Mutating a minibinder against a bacterial DUF6036 domain-containing protein

The target is a bacterial DUF6036 domain-containing protein.

Target sequence: MDIESLLKSLNANKVVYVIIGAMAFPYYGYSRSTLDIDIFIKPTEDNAGRTLAALKKFGYDTADISINDLLTKKILIRQYSVETDIHPFVAGVTFAEVWKTKKKGDFESVPVYFPSLKALIKMKRAAGRPKDKEDLKYLRKLK

Starting binder sequence: MYIIMIDNEPTSDQMDEINRLARKIVESDPEERQRYIEALRAFGKRQGLDLEIFPKPDPGDPNQ

This is the structural model for those sequences.
Amino acid sequence: MDIESLLKSLNANKVVYVIIGAMAFPYYGYSRSTLDIDIFIKPTEDNAGRTLAALKKFGYDTADISINDLLTKKILIRQYSVETDIHPFVAGVTFAEVWKTKKKGDFESVPVYFPSLKALIKMKRAAGRPKDKEDLKYLRKLK
Amino acid sequence: MYIIMIDNEPTSDQMDEINRLARKIVESDPEERQRYIEALRAFGKRQGLDLEIFPKPDPGDPNQ
């Protein structure tokens, strides 16, 4: 199982999502190691259903995940090689705001969307950790 | 494989601890794994997080 195959499954199932967190940093020329992918999904029943289908086709056991869970809960999937976090909400922003200003990019030749720099800064500011403050110093320089 | 569901917005510090314990669950042998699962549940309770943990056996995982 790998991140490229997960993203291909999300795209094939027409999931509306944006890649957030540390995986968005290389798009802006800021590199940090990361073990996980953070996926911000549009919080609608139709999109939650598409997300479930994509996770199942990728190979996750989704029997305990309902549509309502995908609308109301952060879903953290933990295994040896890939950590996948599904977010129907994110502190500091709304999905609509992030979607409206999204930037088109690629992850290993898979077409994806990333947040605008402004949205990324808002998310990091809301998080408030020391490593988020270091990320903020770099991101603010990219204006 | 484990699935963790959280119905609140964890603070960044709470998320760091959740991830630390979740990695311990994945990395540990079965006896230590149960200790970390209980620690994660206790952490959620202390923090007011509504945390659910679902084990999903992977046939290729020797440490299930």

All structures here are computed, and every binding outcome is a prediction drawn from them rather than a measurement.

The first candidate is E9N. Binder E9, in a loop, forms a salt bridge with target K74 and lies against F89 and A91. With this mutation, the binder ends up with weaker predicted binding, so the parent sequence stays. N9 retains only the F89 contact. An amide has no charge to offer the lysine, which may account for the loss.

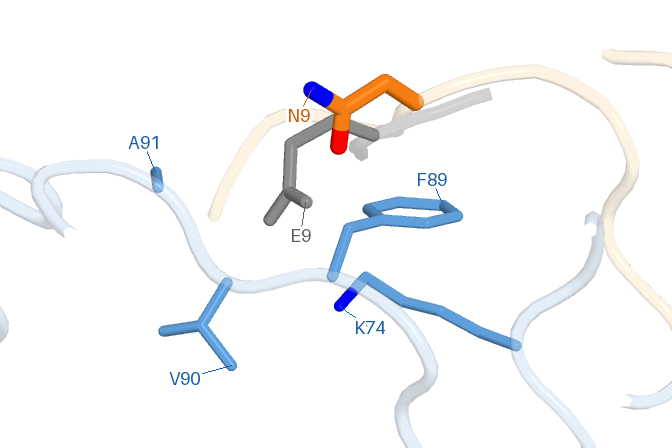
E9N near target K74, F89 and A91, with the old side chain in gray, the new one in orange and target residues in blue. Throughout, dashed lines are the polar contacts of just the one model drawn; the discussion ignores those that don't recur across predictions.

Next is I4K/N63F. I4, in the binder's first strand, makes a backbone hydrogen bond with target L76 and also rests against it; loop residue N63 has no lasting contact. The prediction flags a possible affinity loss. The binder shifts, K4 meets target D64, D69, K73 and I75, and the backbone bond to R78 passes from binder Y2 to M1. The new salt bridge with D69 apparently does not make up for disturbed strand pairing, though F63, which stays off the target, could also contribute.

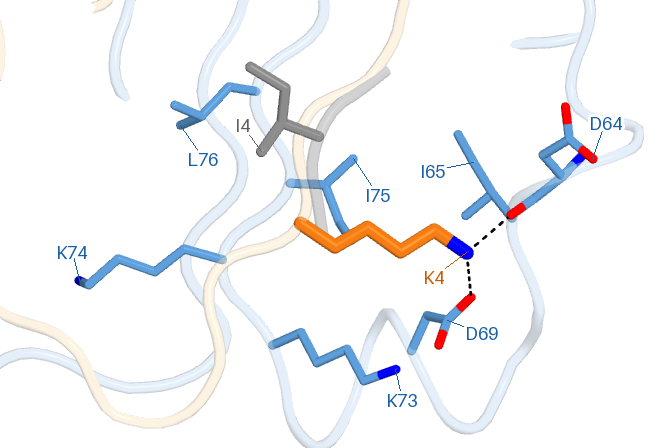
I4K with target D64, D69, K73, I75 and L76.

In N19M/D61F, N19 of the binder's first helix hydrogen-bonds to target R78, while binder D61 lies in a loop with no stable contact. The pair weakens modelled binding. M19 touches R78 without the hydrogen bond, and F61 finds no partner. The arginine may prefer a polar neighbor, but the two effects cannot be separated.

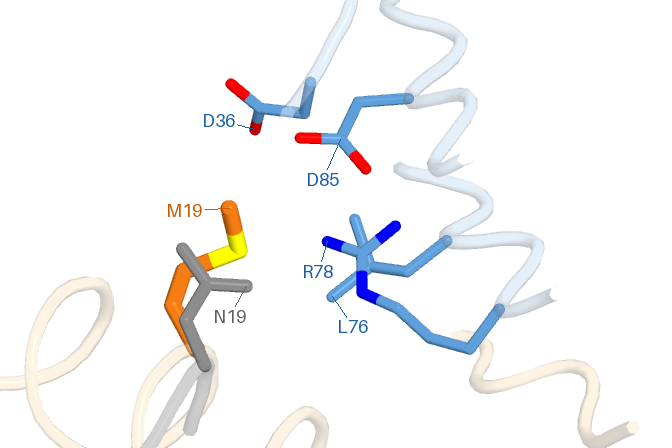
N19M with target D36, L76, R78 and D85.

D13N/K56I changes a helix residue that grazes target R129 and a second-strand lysine that forms salt bridges with target D61 and D64. As far as predicted binding goes, the pair is detrimental. N13 still grazes R129, and I56 rests on target D61 and Q79. The lost salt bridges are one possible cause, but neither mutation is tested alone.

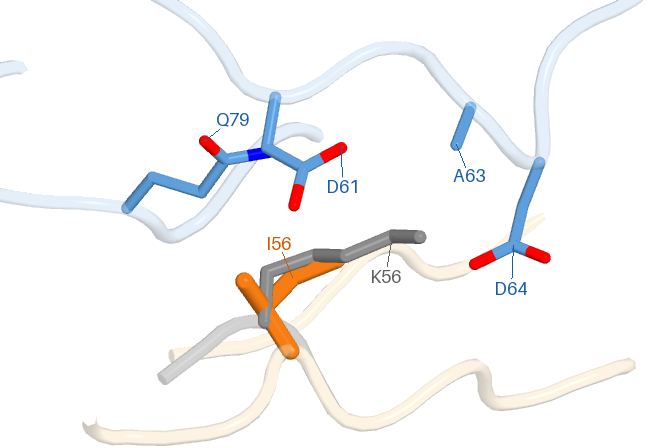
K56I with target D61, D64 and Q79.

D13K/R23K alters binder D13 again, along with R23, which forms a salt bridge from the first helix to target E83. The computed result puts this candidate on par with the parent sequence, which is retained. Neither lysine holds a contact with the target, suggesting that the E83 bridge is dispensable.

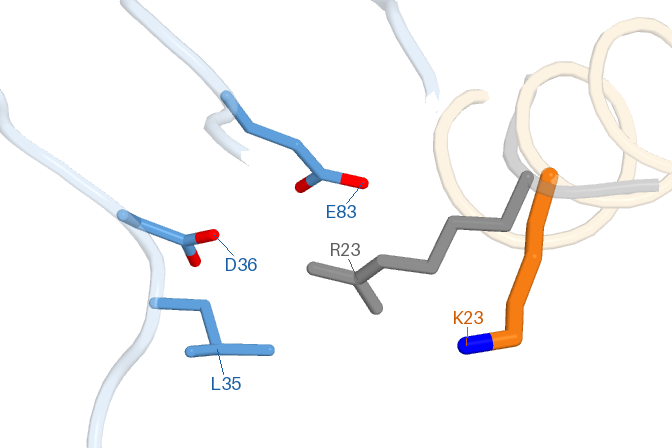
R23K with target L35, D36 and E83.

Consider A22K, at a first-helix alanine that sits against target R78. It is predicted to worsen binding greatly. No reliable bound arrangement emerges, so there are no new contacts to inspect. A long, positive side chain probably both crowds and repels the arginine.

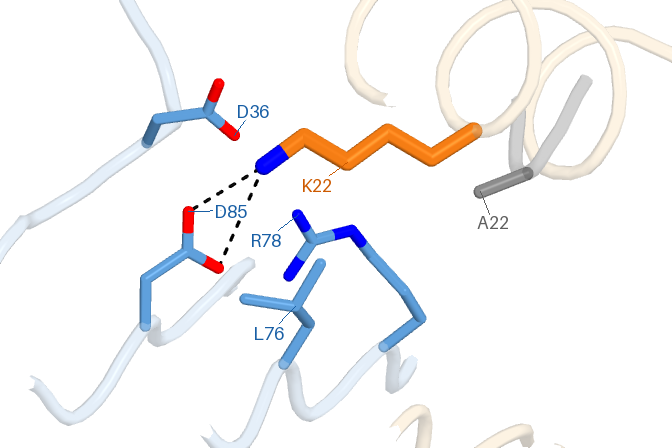
A22K with target D36, L76, R78 and D85.

F54E/K56L changes two residues of the binder's second strand: F54 lies against target D64, and K56 pairs with target D61 and D64. Here the binder ends up binding far worse in the model. E54 brings a negative charge close to D64, and L56 keeps only a contact with D61. Adding an acid while removing a base plausibly makes this acidic patch repulsive, although each mutation's share is unknown.

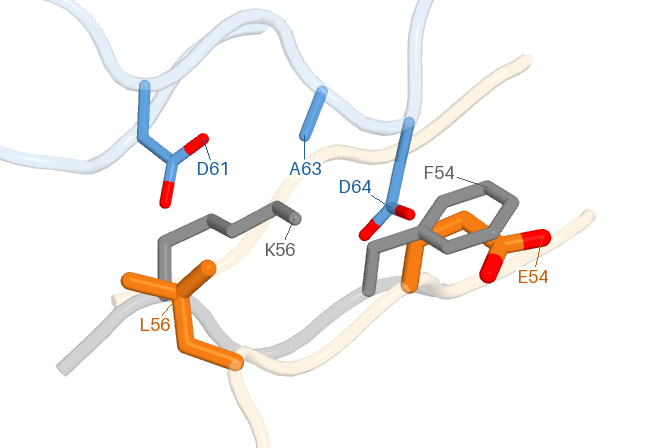
F54E/K56L with target D61, A63 and D64.

E9D shortens the binder glutamate that reaches target K74, F89 and A91. The prediction points to little change in affinity, and the parent sequence stays. Like N9, D9 touches only F89, yet it is tolerated where the amide is not. The negative charge therefore seems to matter more than a direct salt bridge.

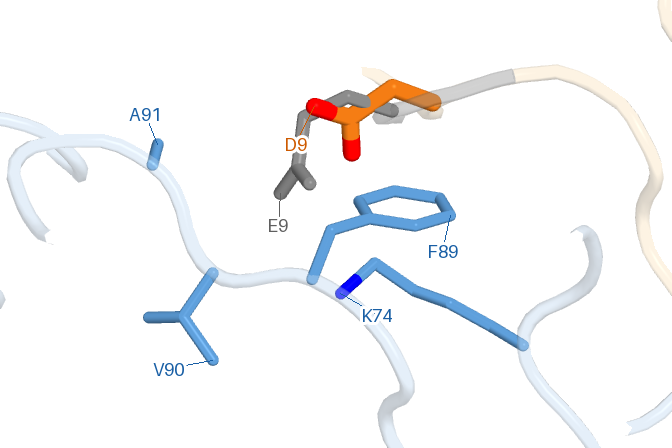
E9D with target K74, F89 and A91.

In M15W/E52D, binder M15 rests on target L76 from the first helix, and E52 forms a salt bridge with target K73 from the second strand. The pair leaves computed binding about as it is and is not carried forward. W15 spreads over target K74, L76 and H87, while D52 only brushes K73. Either both changes matter little, or a gain offsets a loss.

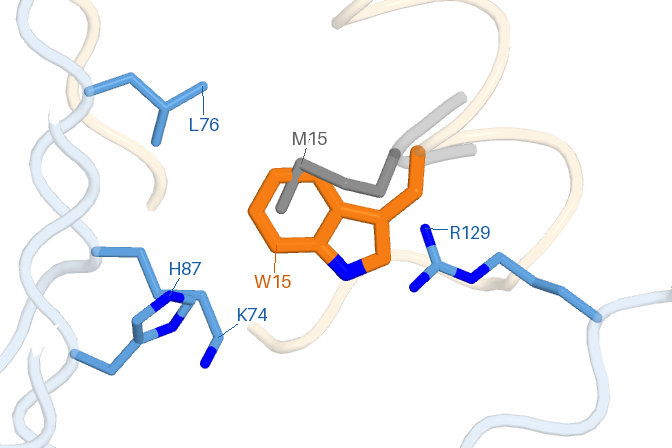
M15W with target K74, L76 and H87.

A22W replaces the binder alanine beside target R78 with a large aromatic residue. For predicted binding, the mutation is detrimental. W22 touches both R78 and E83, so added contact alone is no guarantee of improvement. Since lysine also fares poorly, this position probably favors a small side chain.

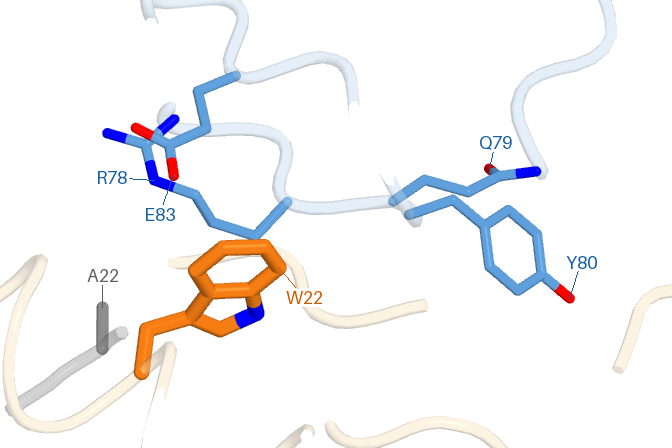
A22W with target R78, Y80 and E83.

R33Y/E52R changes a residue in the binder's second helix that has no regular target contact, together with the glutamate paired with target K73. The model ranks this candidate below the parent sequence. Neither new residue engages the target, and binder D7 takes over the bridge to K73. Because aspartate is tolerated at 52, reversing the charge near a lysine is a reasonable suspect, but R33Y cannot be excluded.

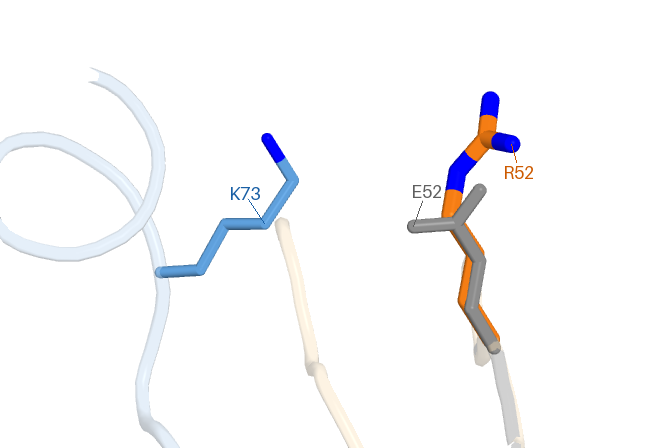
E52R with target K73.

Now take K56V, which replaces only the binder lysine bridging target D61 and D64. It is expected to leave binding largely alone, and the parent sequence is kept. V56 touches target D61 and Q79, just as I56 does. These salt bridges thus appear optional, and losing them does not by itself explain the two earlier candidates mutated here. The accompanying mutations, or the different shapes of isoleucine and leucine, may be responsible.

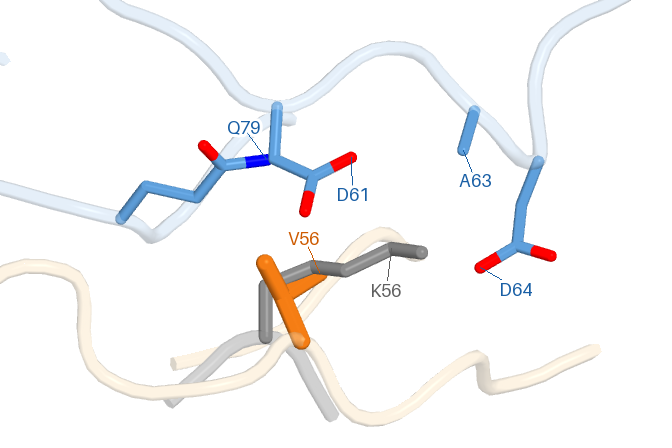
K56V with target D61, D64 and Q79.

I6E affects a first-strand residue of the binder that shares a backbone hydrogen bond with target K74 and lies against L76. The binder ends up with much weaker predicted binding. E6 gains a salt bridge with target K73, but both original contacts disappear and the binder shifts, with M1 again replacing Y2 as the backbone partner of R78. As with I4K, a charged residue replaces one facing L76 and the strand slips, suggesting that these nonpolar side chains hold it in register.

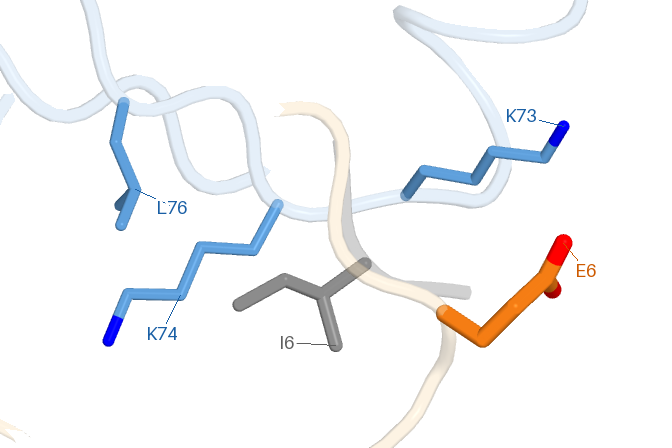
I6E with target K73, K74 and L76.

I3V/N63D trims a first-strand isoleucine that touches target I65 and adds a charge at binder N63, which has no persistent contact. The computed flag is a possible affinity loss. V3 still touches I65, D63 stays off the target, and binder D13 gains a salt bridge with R129. These contacts do not explain the decline, though valine may fill the space less well.

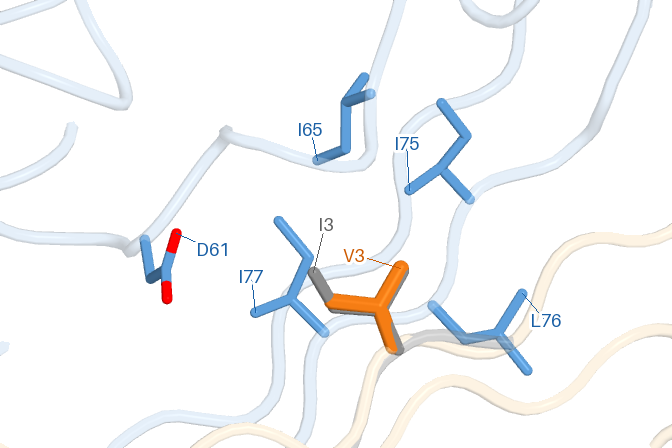
I3V with target I65, I75 and I77.

S12D changes a serine in the binder's first helix that lies against target R129. It strengthens predicted binding, and this candidate becomes the parent sequence. The notable new neighbor of D12 is target D132, a like charge, so the contacts do not account for the gain. Attraction to nearby target K124 and R129 may outweigh that repulsion.

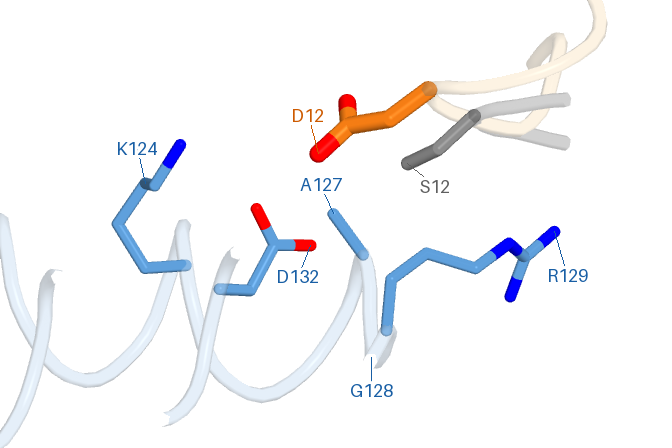
S12D with target K124, R129 and D132.

Y2L/D7A is made on the S12D background. Binder Y2, in the first strand, forms a backbone hydrogen bond with target R78, and loop residue D7 lies against target K73. For modelled binding the pair is beneficial, and both mutations enter the parent sequence. L2 keeps the backbone bond and now also nestles against R78, while A7 lightly touches target T72, K73 and F89. Leucine may suit the hydrocarbon stem of the arginine, but the gain could come from either mutation.

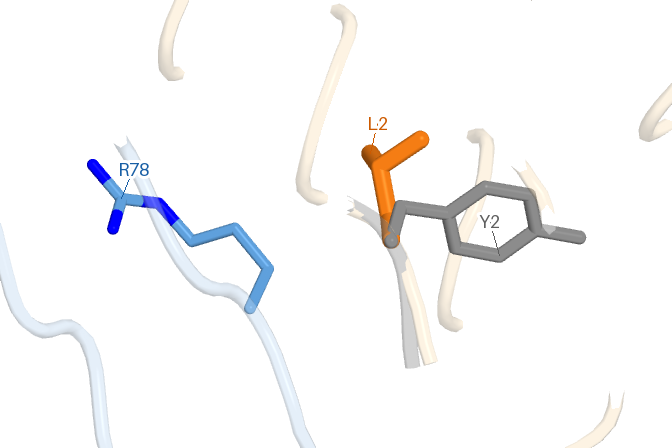
Y2L with target R78.

In M5K/D58Q, binder M5 in the first strand touches target I65, D69 and K73, and loop residue D58 skims target Q79. This candidate is predicted to be on par with the parent sequence and is not adopted. K5 loses I65 but gains contact with target I75, a salt bridge with D69 and a hydrogen bond to the backbone of D64; Q58 makes no lasting contact. Position 5 lies on the opposite face of the strand from I4 and I6, where the target's acid may compensate for lost nonpolar contact.

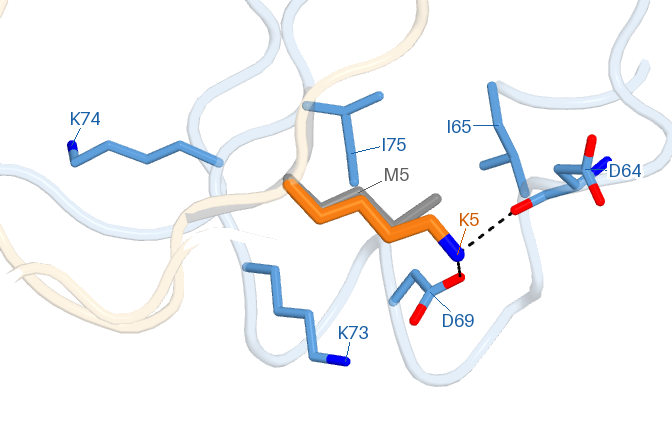
M5K with target D64, I65, D69, K73 and I75.

The best design overall carries Y2L/D7A/S12D. It is predicted to bind far better than the starting binder, and its interface is modelled with confidence. In this complex binder D12 forms a salt bridge with target K124, which offers a plausible explanation for the benefit of S12D.

Final binder sequence: MLIIMIANEPTDDQMDEINRLARKIVESDPEERQRYIEALRAFGKRQGLDLEIFPKPDPGDPNQ

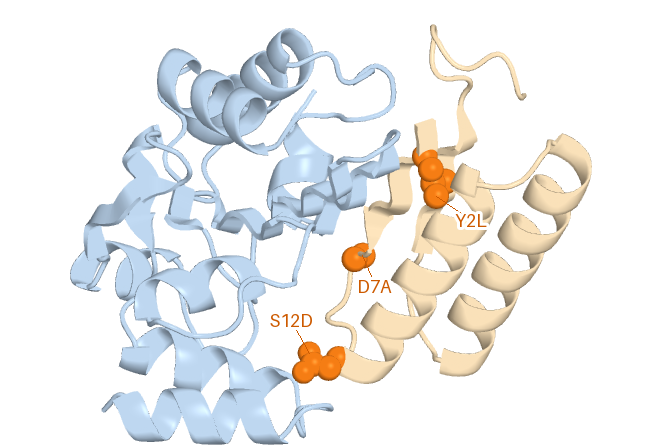
The whole final complex, with the target in pale blue, the binder in pale orange and the side chains that differ from the start as orange spheres.

Above all, the predictions favor a binder strand paired with the target's, with backbone hydrogen bonds from binder positions 2, 4 and 6 to target R78, L76 and K74. They favor isoleucine at 4 and 6 against L76, isoleucine at 3 against I65, and leucine at 2 together with alanine at 7. Around this strand, they favor acids at binder 9 and 12 near target K74 and K124, a small residue at 22 and, less certainly, asparagine at 19 beside R78, an acid at 52 near K73 and phenylalanine at 54 against D64.

Binder positions 5, 15, 23 and 56 appear more forgiving. The predictions argue against charges at 4 or 6, bulk at 22, removing the charge at 9 and, tentatively, an acid at 54 or a base at 52. A new salt bridge is not expected to pay for a strand pulled out of register.